A nanobody against the Acinetobacter bleomycin resistance protein

The starting design is a 117-residue nanobody that sits mainly on loops and strands of its target, the bleomycin resistance protein from Acinetobacter. All structures and binding effects here are a prediction model's estimates, not measurements.

Target sequence: MDYIAANLPALDFDATRNFYAMLGFQCLYQSDVWMMLKKENLKLEFFHHPELDPKNSWHSACIRVQELSILDQAWRNLDWSAFPNACITEMQQLAEIELFCVIDINGSLLRCIQQH

Starting nanobody: DVQLVESGGGVVQPGGSLRLSCVASGYGFIWLSLGWYRQAPGKEREKVAHISVTDTTDYADSAKGRFTISRDESKNTVYLQMNSLRPEDTAAYYCRAVYPRVGLPYWGQGTLVTVSS

In silico complex, binder last:
Amino acid sequence: MDYIAANLPALDFDATRNFYAMLGFQCLYQSDVWMMLKKENLKLEFFHHPELDPKNSWHSACIRVQELSILDQAWRNLDWSAFPNACITEMQQLAEIELFCVIDINGSLLRCIQQH
Amino acid sequence: DVQLVESGGGVVQPGGSLRLSCVASGYGFIWLSLGWYRQAPGKEREKVAHISVTDTTDYADSAKGRFTISRDESKNTVYLQMNSLRPEDTAAYYCRAVYPRVGLPYWGQGTLVTVSS
């Protein structure tokens, strides 16, 4: 039940919330400095960082799911043109790890990994 | 899911100039590092120029001072300006893109450059 959550930067909470809403996240909490989003058992936290340079950010998190192919299909078929500075990468096999990645509008990397 | 299409190749005399273009389809162009490679007949493909996500450039010794890589994010395009062309620059030129933190390289189909008298 105890867990550690990633705390990722957001240039703008409203824009970040809208991007993650496309991915199926709902906002649980938002103040001026902190935002929490949830999709089923997936929880992401954000801190407000209006001076972020996305191209120099190394922020990342891993999302581990039982049904990676279902998540891949759902997210790949979304309208990514609504967020042209975000992207989803192709599914790949890295050794015994199956994954795809998302780069969000703030430049944070989400590695989406098949849980075994 | 990134597709790369090169253009601008052709036949040119020694000392001439050409500008190659590579248009990237898909999303997240700003997260790509981009480069130009070339392959002459019977030779291995070699790096010519590279531009990072933050616009840091790097050139092969054979290209320094003659070639310039640049990009235009509004057009999803990377360029190679080639000046003072020599016969040894004759090759197929390939565009390469990669998401550095992901490691998924993409290649174009290539454009031919012939430098002959």
């Amino acid at each position: 039940m105890d867990y550690i959550a990633a705390n990722l930067p957001a240039l703008d909470f409203d824009a970040t919330r809208n991007f993650y809403a496309m991915l199926g996240f709902q906002c649980l909490y938002q103040s001026d400095v902190w935002m929490m989003l949830k999709k089923e058992n997936l929880k992401l936290e954000f801190f407000h960082h209006p001076e972020l340079d996305p191209k120099n950010s190394w922020h990342s998190a891993c999302i581990r799911v039982q049904e990676l192919s279902i998540l891949d299909q759902a997210w790949r078929n979304l309208d990514w043109s609504a967020f042209p500075n975000a992207c989803i990468t192709e599914m790949q096999q890295l050794a015994e790890i199956e994954l795809f990645c998302v780069i969000d509008i703030n430049g944070s990397l989400l590695r989406c990994i098949q849980q075994h | 899911d990134v597709q790369l299409v090169e253009s601008g190749g052709g036949v040119v005399q020694p000392g001439g100039s050409l500008r190659l273009s590579c248009v990237a389809s898909g999303y997240g162009f700003i997260w790509l590092s981009l480069g130009w490679y070339r392959q002459a007949p019977g030779k291995e493909r070699e790096k010519v120029a590279h531009i990072s996500v933050t616009d840091t450039t790097d050139y092969a010794d054979s290209a320094k001072g003659r070639f310039t890589i640049s990009r235009d994010e509004s057009k999803n395009t990377v360029y190679l300006q080639m000046n003072s062309l020599r016969p040894e620059d004759t090759a197929a030129y390939y565009c390469r893109a990669v998401y550095p933190r992901v490691g998924l390289p993409y290649w174009g189909q290539g454009t031919l450059v012939t430098v002959s008298s």

Numbering runs sequentially along each chain, without an antibody scheme. CDR1 lies against target Trp80, Ser81, Pro84 and Asn85, CDR2 meets target Lys55, and CDR3 stretches from target Ser57 to Glu90. Each step changes the nanobody and is compared with the reference, the best design so far, initially this one.

Step 1. Q: CDR2's Val53 rests on target Lys55. CDR3's Arg101 hydrogen-bonds to the backbone of target Ser57 and Gly107 and packs against Trp58 and Leu109. What do Val53Thr and Arg101Lys do?
A: The modelled interaction is about the same, so the reference stays. Thr53's backbone bonds to target Lys55. Lys101 keeps arginine's bonds and adds the target's Pro54 backbone, but packs against Ile103 and Gly107 instead, while binder Val102 leaves target Thr89. Gains and losses may cancel.

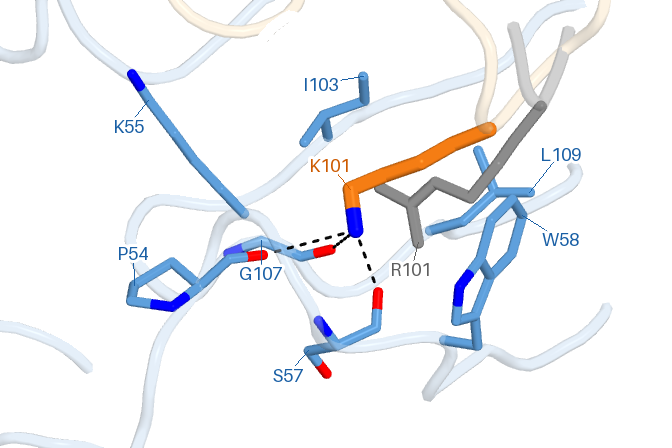
Arg101Lys near target Pro54, Ser57 and Gly107, with the old side chain gray, the new one orange and target residues blue. Only one of the repeated predictions is pictured each time, with dashes for its possible hydrogen bonds; some don't hold up in repeat predictions, and the text doesn't count them.

Step 2. Q: In CDR1, Gly28 bonds backbone to backbone with target Pro84. Trp31 contacts target Pro54, Lys55, Ile103 and Gly107 and bonds to the Asn85 backbone. How do Gly28Trp and Trp31Phe fare?
A: They are predicted to diminish binding greatly and are dropped. No reliable pose emerges. Tryptophan may crowd the close backbone approach at 28, and phenylalanine's ring cannot donate a hydrogen bond.

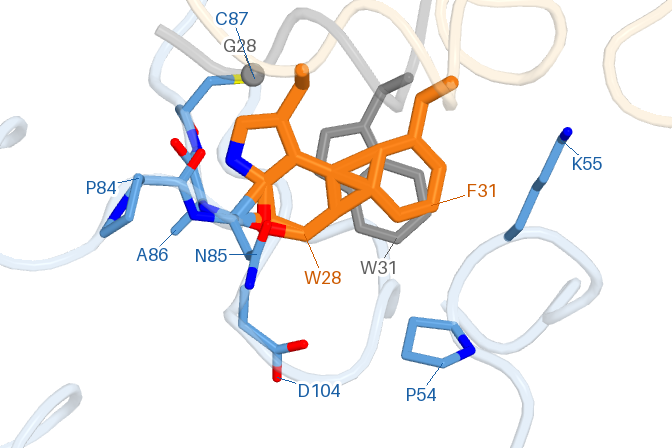
Gly28Trp and Trp31Phe near target Lys55, Pro84 and Asn85.

Step 3. Q: In CDR3, Arg101 bonds to the target's backbone, Leu104 grazes target Gln92, and Tyr106 rests on target Glu90. What follows from Arg101Pro, Leu104Phe and Tyr106Glu?
A: The modelled interaction gets much weaker, with no dependable pose, and the changes are discarded. Proline lacks arginine's hydrogen-bond donors, and Glu106 could repel the target's Glu90.

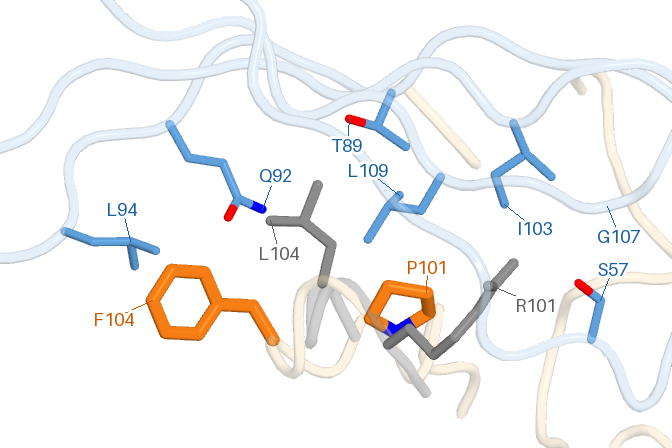
Arg101Pro and Leu104Phe near target Ser57, Gln92 and Gly107.

Step 4. Q: With Arg101 bonded to target Ser57 and Gly107, and Leu104 brushing target Gln92, what do Arg101Lys and Leu104Met achieve?
A: Predicted binding is essentially unchanged, and neither is kept. Lys101 bonds to the backbone of target Pro54, Ser57 and Gly107, and Met104 packs against target Gln92. Binder Val53 gains a bond to target Lys55, while Val102 loses target Thr89. Lysine seems a workable substitute, being long and positive too.

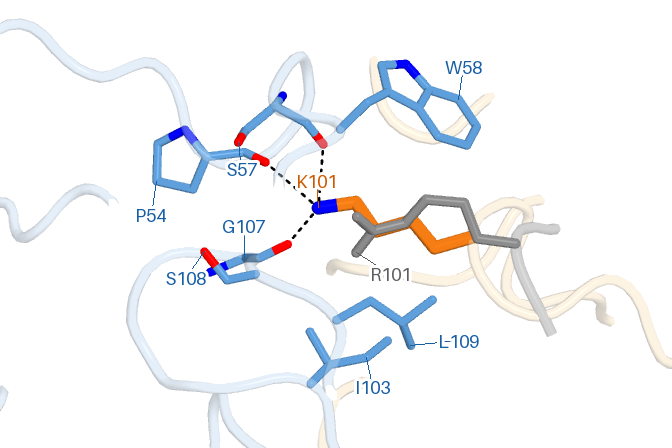
Arg101Lys near target Pro54, Ser57, Trp58 and Gly107.

Step 5. Q: CDR1's Tyr27 lies on target Trp80 and Ser81, Ile30 on target Asn85, and Arg101 reaches the target's backbone. What about Tyr27Leu, Ile30Val and Arg101Val?
A: Together they are predicted to diminish binding sharply and are set aside. The model cannot place this variant reliably. All three side chains shrink, probably giving up both packing and hydrogen bonds.

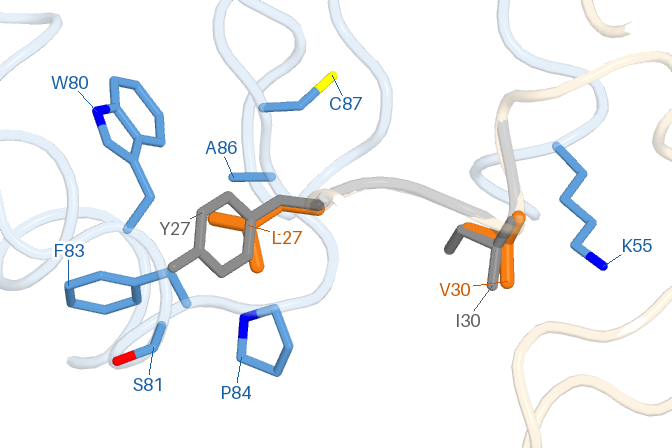
Tyr27Leu and Ile30Val, overlaid on the reference pose near target Lys55, Trp80 and Ser81.

Step 6. Q: Trp31 spans target Pro54, Lys55, Ile103 and Gly107 and bonds to Asn85. In CDR2, Ser52 has no steady partner and Val53 touches target Lys55. How do Trp31His, Ser52Thr and Val53Thr fare?
A: The modelled interaction gets stronger, and this becomes the reference. His31 retains the bond to the target's Asn85 backbone and the Ile103 contact. Thr53 bonds to the target's Lys55 backbone, while Thr52 still lacks a steady partner. Binder Ile30 now reaches target Lys55, and binder Thr54 shifts from Lys55 to Asn56. A smaller ring and an added hydroxyl may suit this polar loop, though no single change can be credited.

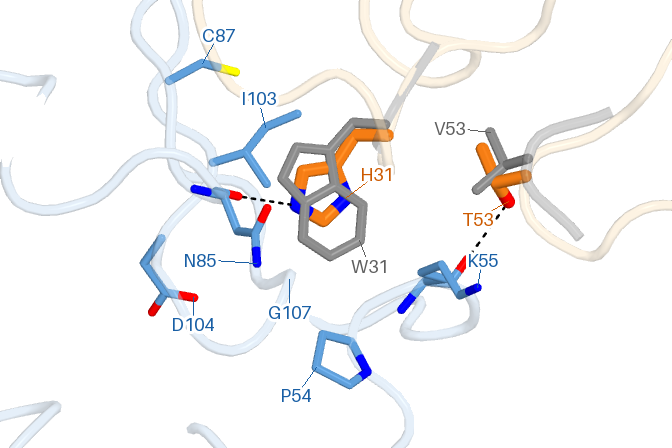
Trp31His and Val53Thr near target Lys55, Asn85 and Ile103.

Step 7. Q: Tyr27 covers target Trp80, Ser81 and Pro84, Gly28 bonds to target Pro84, and CDR3's Tyr99 packs against target Cys87, Thr89 and Ile103. What do Tyr27His, Gly28Tyr and Tyr99Ile do?
A: Predicted binding falls steeply, so the reference stands. No convincing pose is found. Both tyrosines lose their broad rings, and the new one at 28 may not fit.

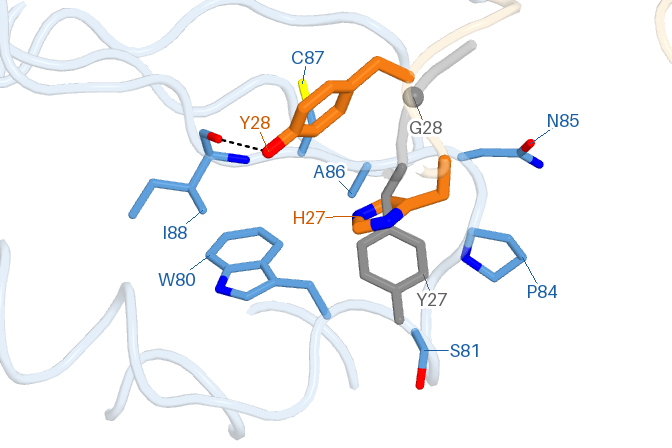
Tyr27His and Gly28Tyr near target Trp80, Ser81 and Pro84.

Step 8. Q: Ile30 touches target Lys55 and Asn85, His31 meets target Asn85 and Ile103, and Tyr99 covers target Cys87, Thr89 and Ile103. What comes of Ile30Arg, His31Trp and Tyr99Met?
A: The modelled interaction gets far weaker, and none is kept. Trp31 regains its former contacts. Arg30 bonds to target Asn85 but brings positive charge near Lys55, and Met99 holds only target Thr89. Binder Tyr27 loses target Ser81 and Pro84, and Gly28 loses its bond. Repulsion and poorer packing plausibly both contribute.

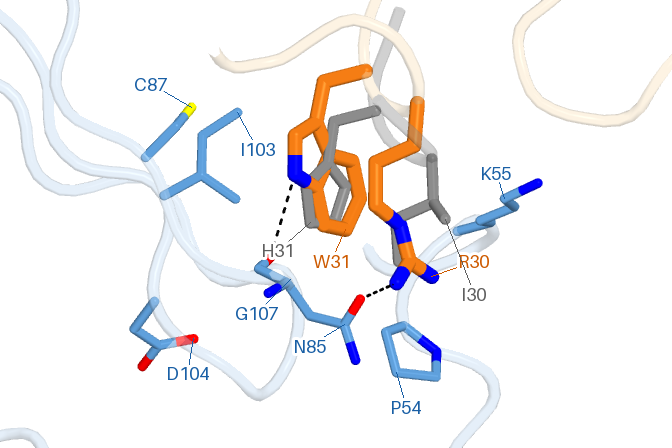
Ile30Arg and His31Trp near target Lys55, Asn85 and Ile103.

Step 9. Q: Gly28 bonds to target Pro84 and Tyr99 lies over target Cys87. In this reference, Arg101 also bonds with target His59 and Arg111. How do Gly28Glu, Tyr99Met and Arg101Gly fare?
A: They are predicted to diminish binding severely and are dropped. The pose is uncertain. Gly101 has no side chain to reach the target's backbone, and the other changes may add to the damage.

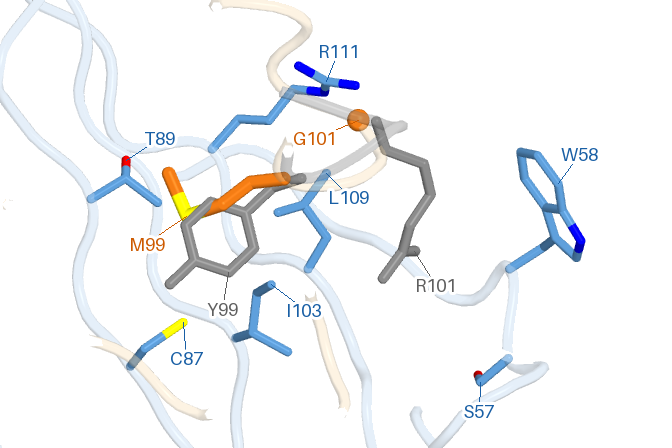
Tyr99Met and Arg101Gly, overlaid on the reference pose near target Ser57, Cys87 and Ile103.

Step 10. Q: Arg101 lies against target Trp58 and Leu109, its CDR3 neighbour Val102 against target Thr89 and Cys101, and Leu104 skims target Glu90 and Gln92. What do Arg101Gly, Val102Ala and Leu104Phe do?
A: The reference holds, as the modelled interaction gets much weaker. No trustworthy pose remains. Trimming two adjacent side chains probably removes much of CDR3's grip.

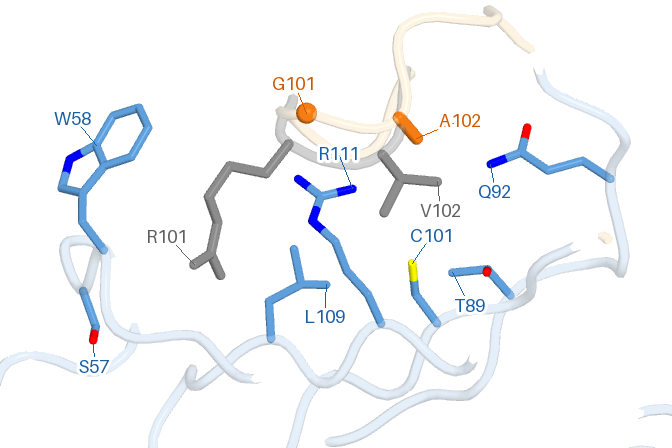
Arg101Gly and Val102Ala, overlaid on the reference pose near target Trp58, Thr89 and Cys101.

Step 11. Q: Tyr27 packs against target Trp80, Ser81 and Pro84, and Arg101 bonds to the backbone around target Ser57. What follows from Tyr27Leu and Arg101His?
A: A large drop in predicted binding rules the pair out. The model settles on no clear pose. Histidine is shorter than arginine and mostly uncharged, and leucine lacks tyrosine's flat face, so either could be responsible.

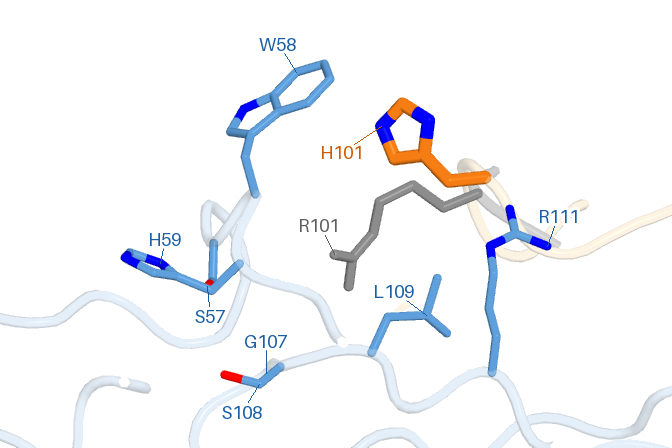
Arg101His near target Ser57, Trp58, His59 and Gly107.

Step 12. Q: Gly28 pairs with the backbone of target Pro84, while Leu104 only brushes target Glu90 and Gln92. How do Gly28Met and Leu104Phe fare?
A: The modelled interaction gets far weaker, without a reliable pose, and both are discarded. Even a flexible side chain may be too much at 28, although Phe104 could share the blame.

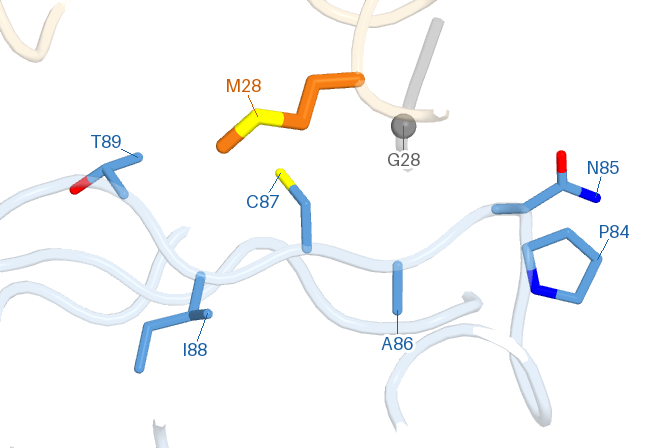
Gly28Met near target Pro84, Asn85 and Ala86.

Step 13. Q: Arg101 bonds to the backbone of target Ser57, His59 and Gly107, while CDR3's Pro105 has no steady partner. What do Arg101Lys and Pro105Gly do?
A: They are predicted to boost binding and form the new reference. Lys101 bonds to the backbone of target Pro54, Ser57 and Gly107 and rests on Trp58. Gly105 makes no steady contact, but binder Leu104 now packs against target Thr89 and Gln92, and binder Tyr106 bonds to target Glu90. Since earlier lysine variants only matched their reference, a more flexible loop may be what helps, though Pro105Gly is not tested alone.

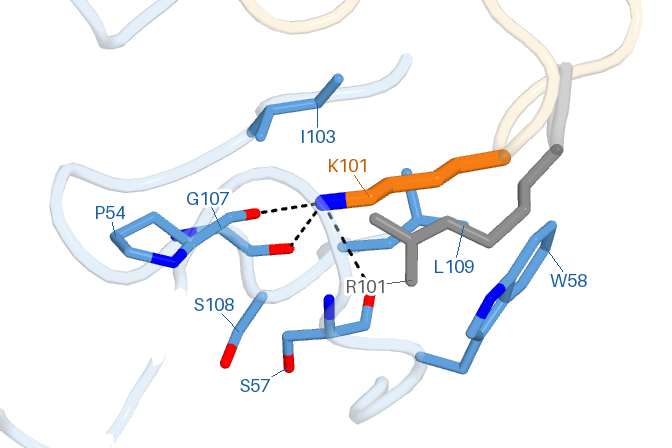
Arg101Lys near target Pro54, Ser57, Trp58 and Gly107.

Step 14. Q: Gly28 now bonds to the backbone of target Pro84 and Ala86, and CDR2's Thr54 touches target Asn56. What about Gly28Leu and Thr54Ser?
A: Predicted binding diminishes greatly, so neither stays. The pose cannot be assigned with confidence. Serine removes only a methyl group, making crowding at 28 the likelier cause.

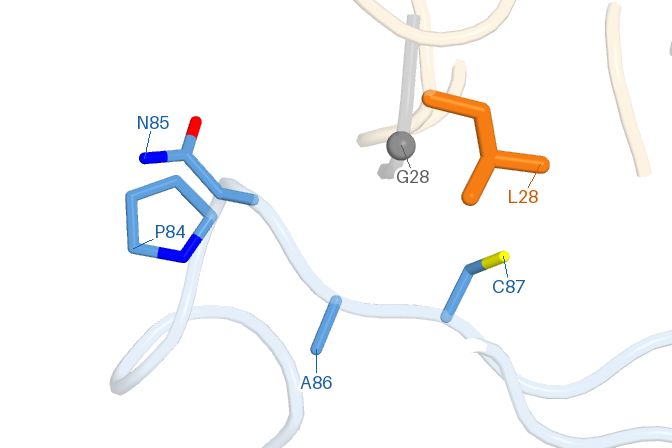
Gly28Leu near target Pro84, Asn85 and Ala86.

Step 15. Q: Ile30 rests on target Lys55 and Asn85, and Lys101 bonds to target Pro54, Ser57 and Gly107. What comes of Ile30Arg and Lys101Arg?
A: The modelled interaction gets much weaker, and the reference is retained. Arg30 keeps isoleucine's partners. Arg101 trades target Pro54 and Gly107 for His59, Leu109 and Arg111, and binder Gly28 loses its bond to target Ala86. These contacts do not readily explain so large a drop, though both Arg30 variants disturb Gly28's bonding.

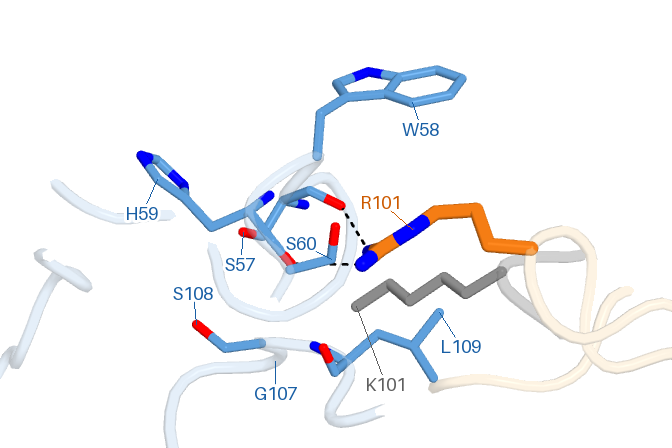
Lys101Arg near target Ser57, Trp58, His59 and Leu109.

Step 16. Q: Tyr99 covers target Cys87, Thr89 and Ile103, Lys101 bonds to the target's backbone, and Leu104 lies on target Thr89, Glu90 and Gln92. How do Tyr99Met, Lys101Arg and Leu104Met fare?
A: This set is predicted to diminish binding heavily and is dropped. No dependable pose appears. Arg101 and Met104 are each tolerated in earlier designs, which casts suspicion on the loss of Tyr99's ring.

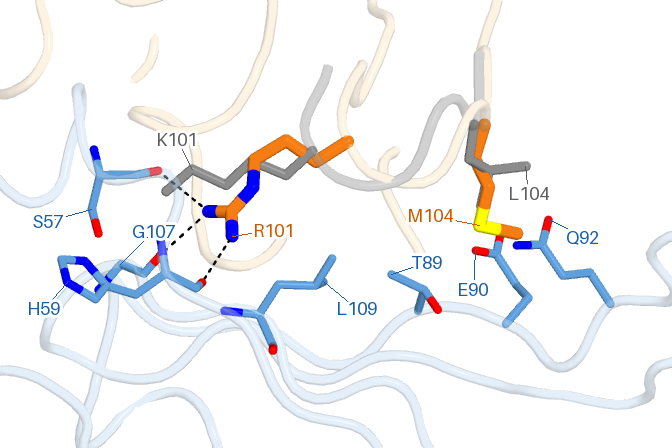
Lys101Arg and Leu104Met near target Ser57, Thr89 and Gln92.

Step 17. Q: Tyr27 lies on target Trp80, Ser81 and Pro84, and Leu104 on target Thr89, Glu90 and Gln92. What do Tyr27Asp and Leu104Trp do?
A: The modelled interaction gets far weaker, and both are discarded. Trp104 leaves target Glu90 but reaches Leu94, Leu99 and Cys101. Asp27 only grazes the target around Trp80, and binder Gly28 loses its bond to target Ala86. A small, charged side chain probably suits this largely nonpolar patch poorly.

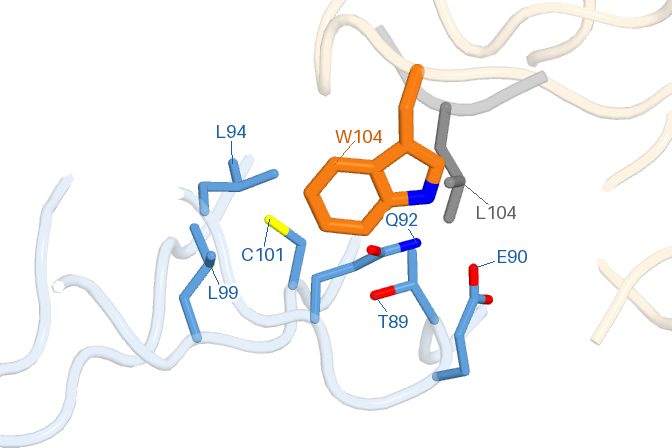
Leu104Trp near target Thr89, Gln92, Leu94 and Leu99.

The best design overall comes from step 13 and carries Trp31His, Ser52Thr, Val53Thr, Arg101Lys and Pro105Gly. Its modelled interaction is far stronger than the starting design's, with moderate confidence in the interface.

Final nanobody: DVQLVESGGGVVQPGGSLRLSCVASGYGFIHLSLGWYRQAPGKEREKVAHITTTDTTDYADSAKGRFTISRDESKNTVYLQMNSLRPEDTAAYYCRAVYPKVGLGYWGQGTLVTVSS

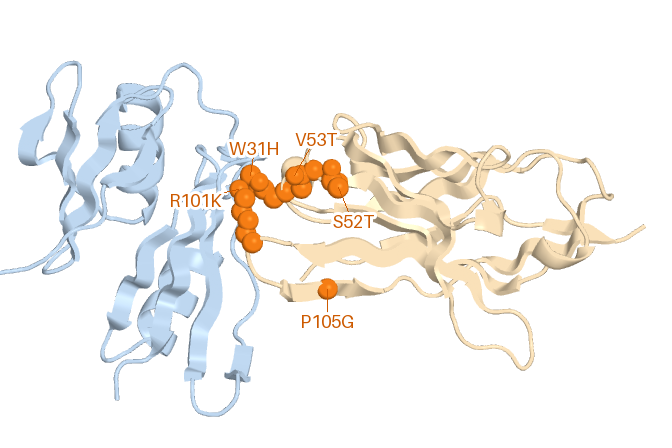
The whole final complex, with the target pale blue, the nanobody pale orange and side chains that differ from the start as orange spheres.

Against this target, the predictions favor tyrosine at binder position 27 over target Trp80 and Pro84, tyrosine at 99 over target Cys87, Thr89 and Ile103, and glycine at 28 for close backbone pairing. Position 101 appears to need a long, positive side chain that reaches the backbone around target Ser57 and Gly107, with lysine in the best design. Compact hydrogen-bond donors, His31 and Thr53, suit the backbone of target Asn85 and Lys55. Binder Leu104 and Tyr106 meet the target's Thr89 to Gln92 stretch, perhaps helped by Gly105, while framework Glu73 keeps a salt bridge with target Lys55.

The predictions disfavor any side chain tried at 28, replacing Tyr27 or Tyr99, arginine at 30 beside target Lys55, short or uncharged residues at 101, and aromatic rings at 104. Because these changes always come with others, each warning is an inference from the pattern.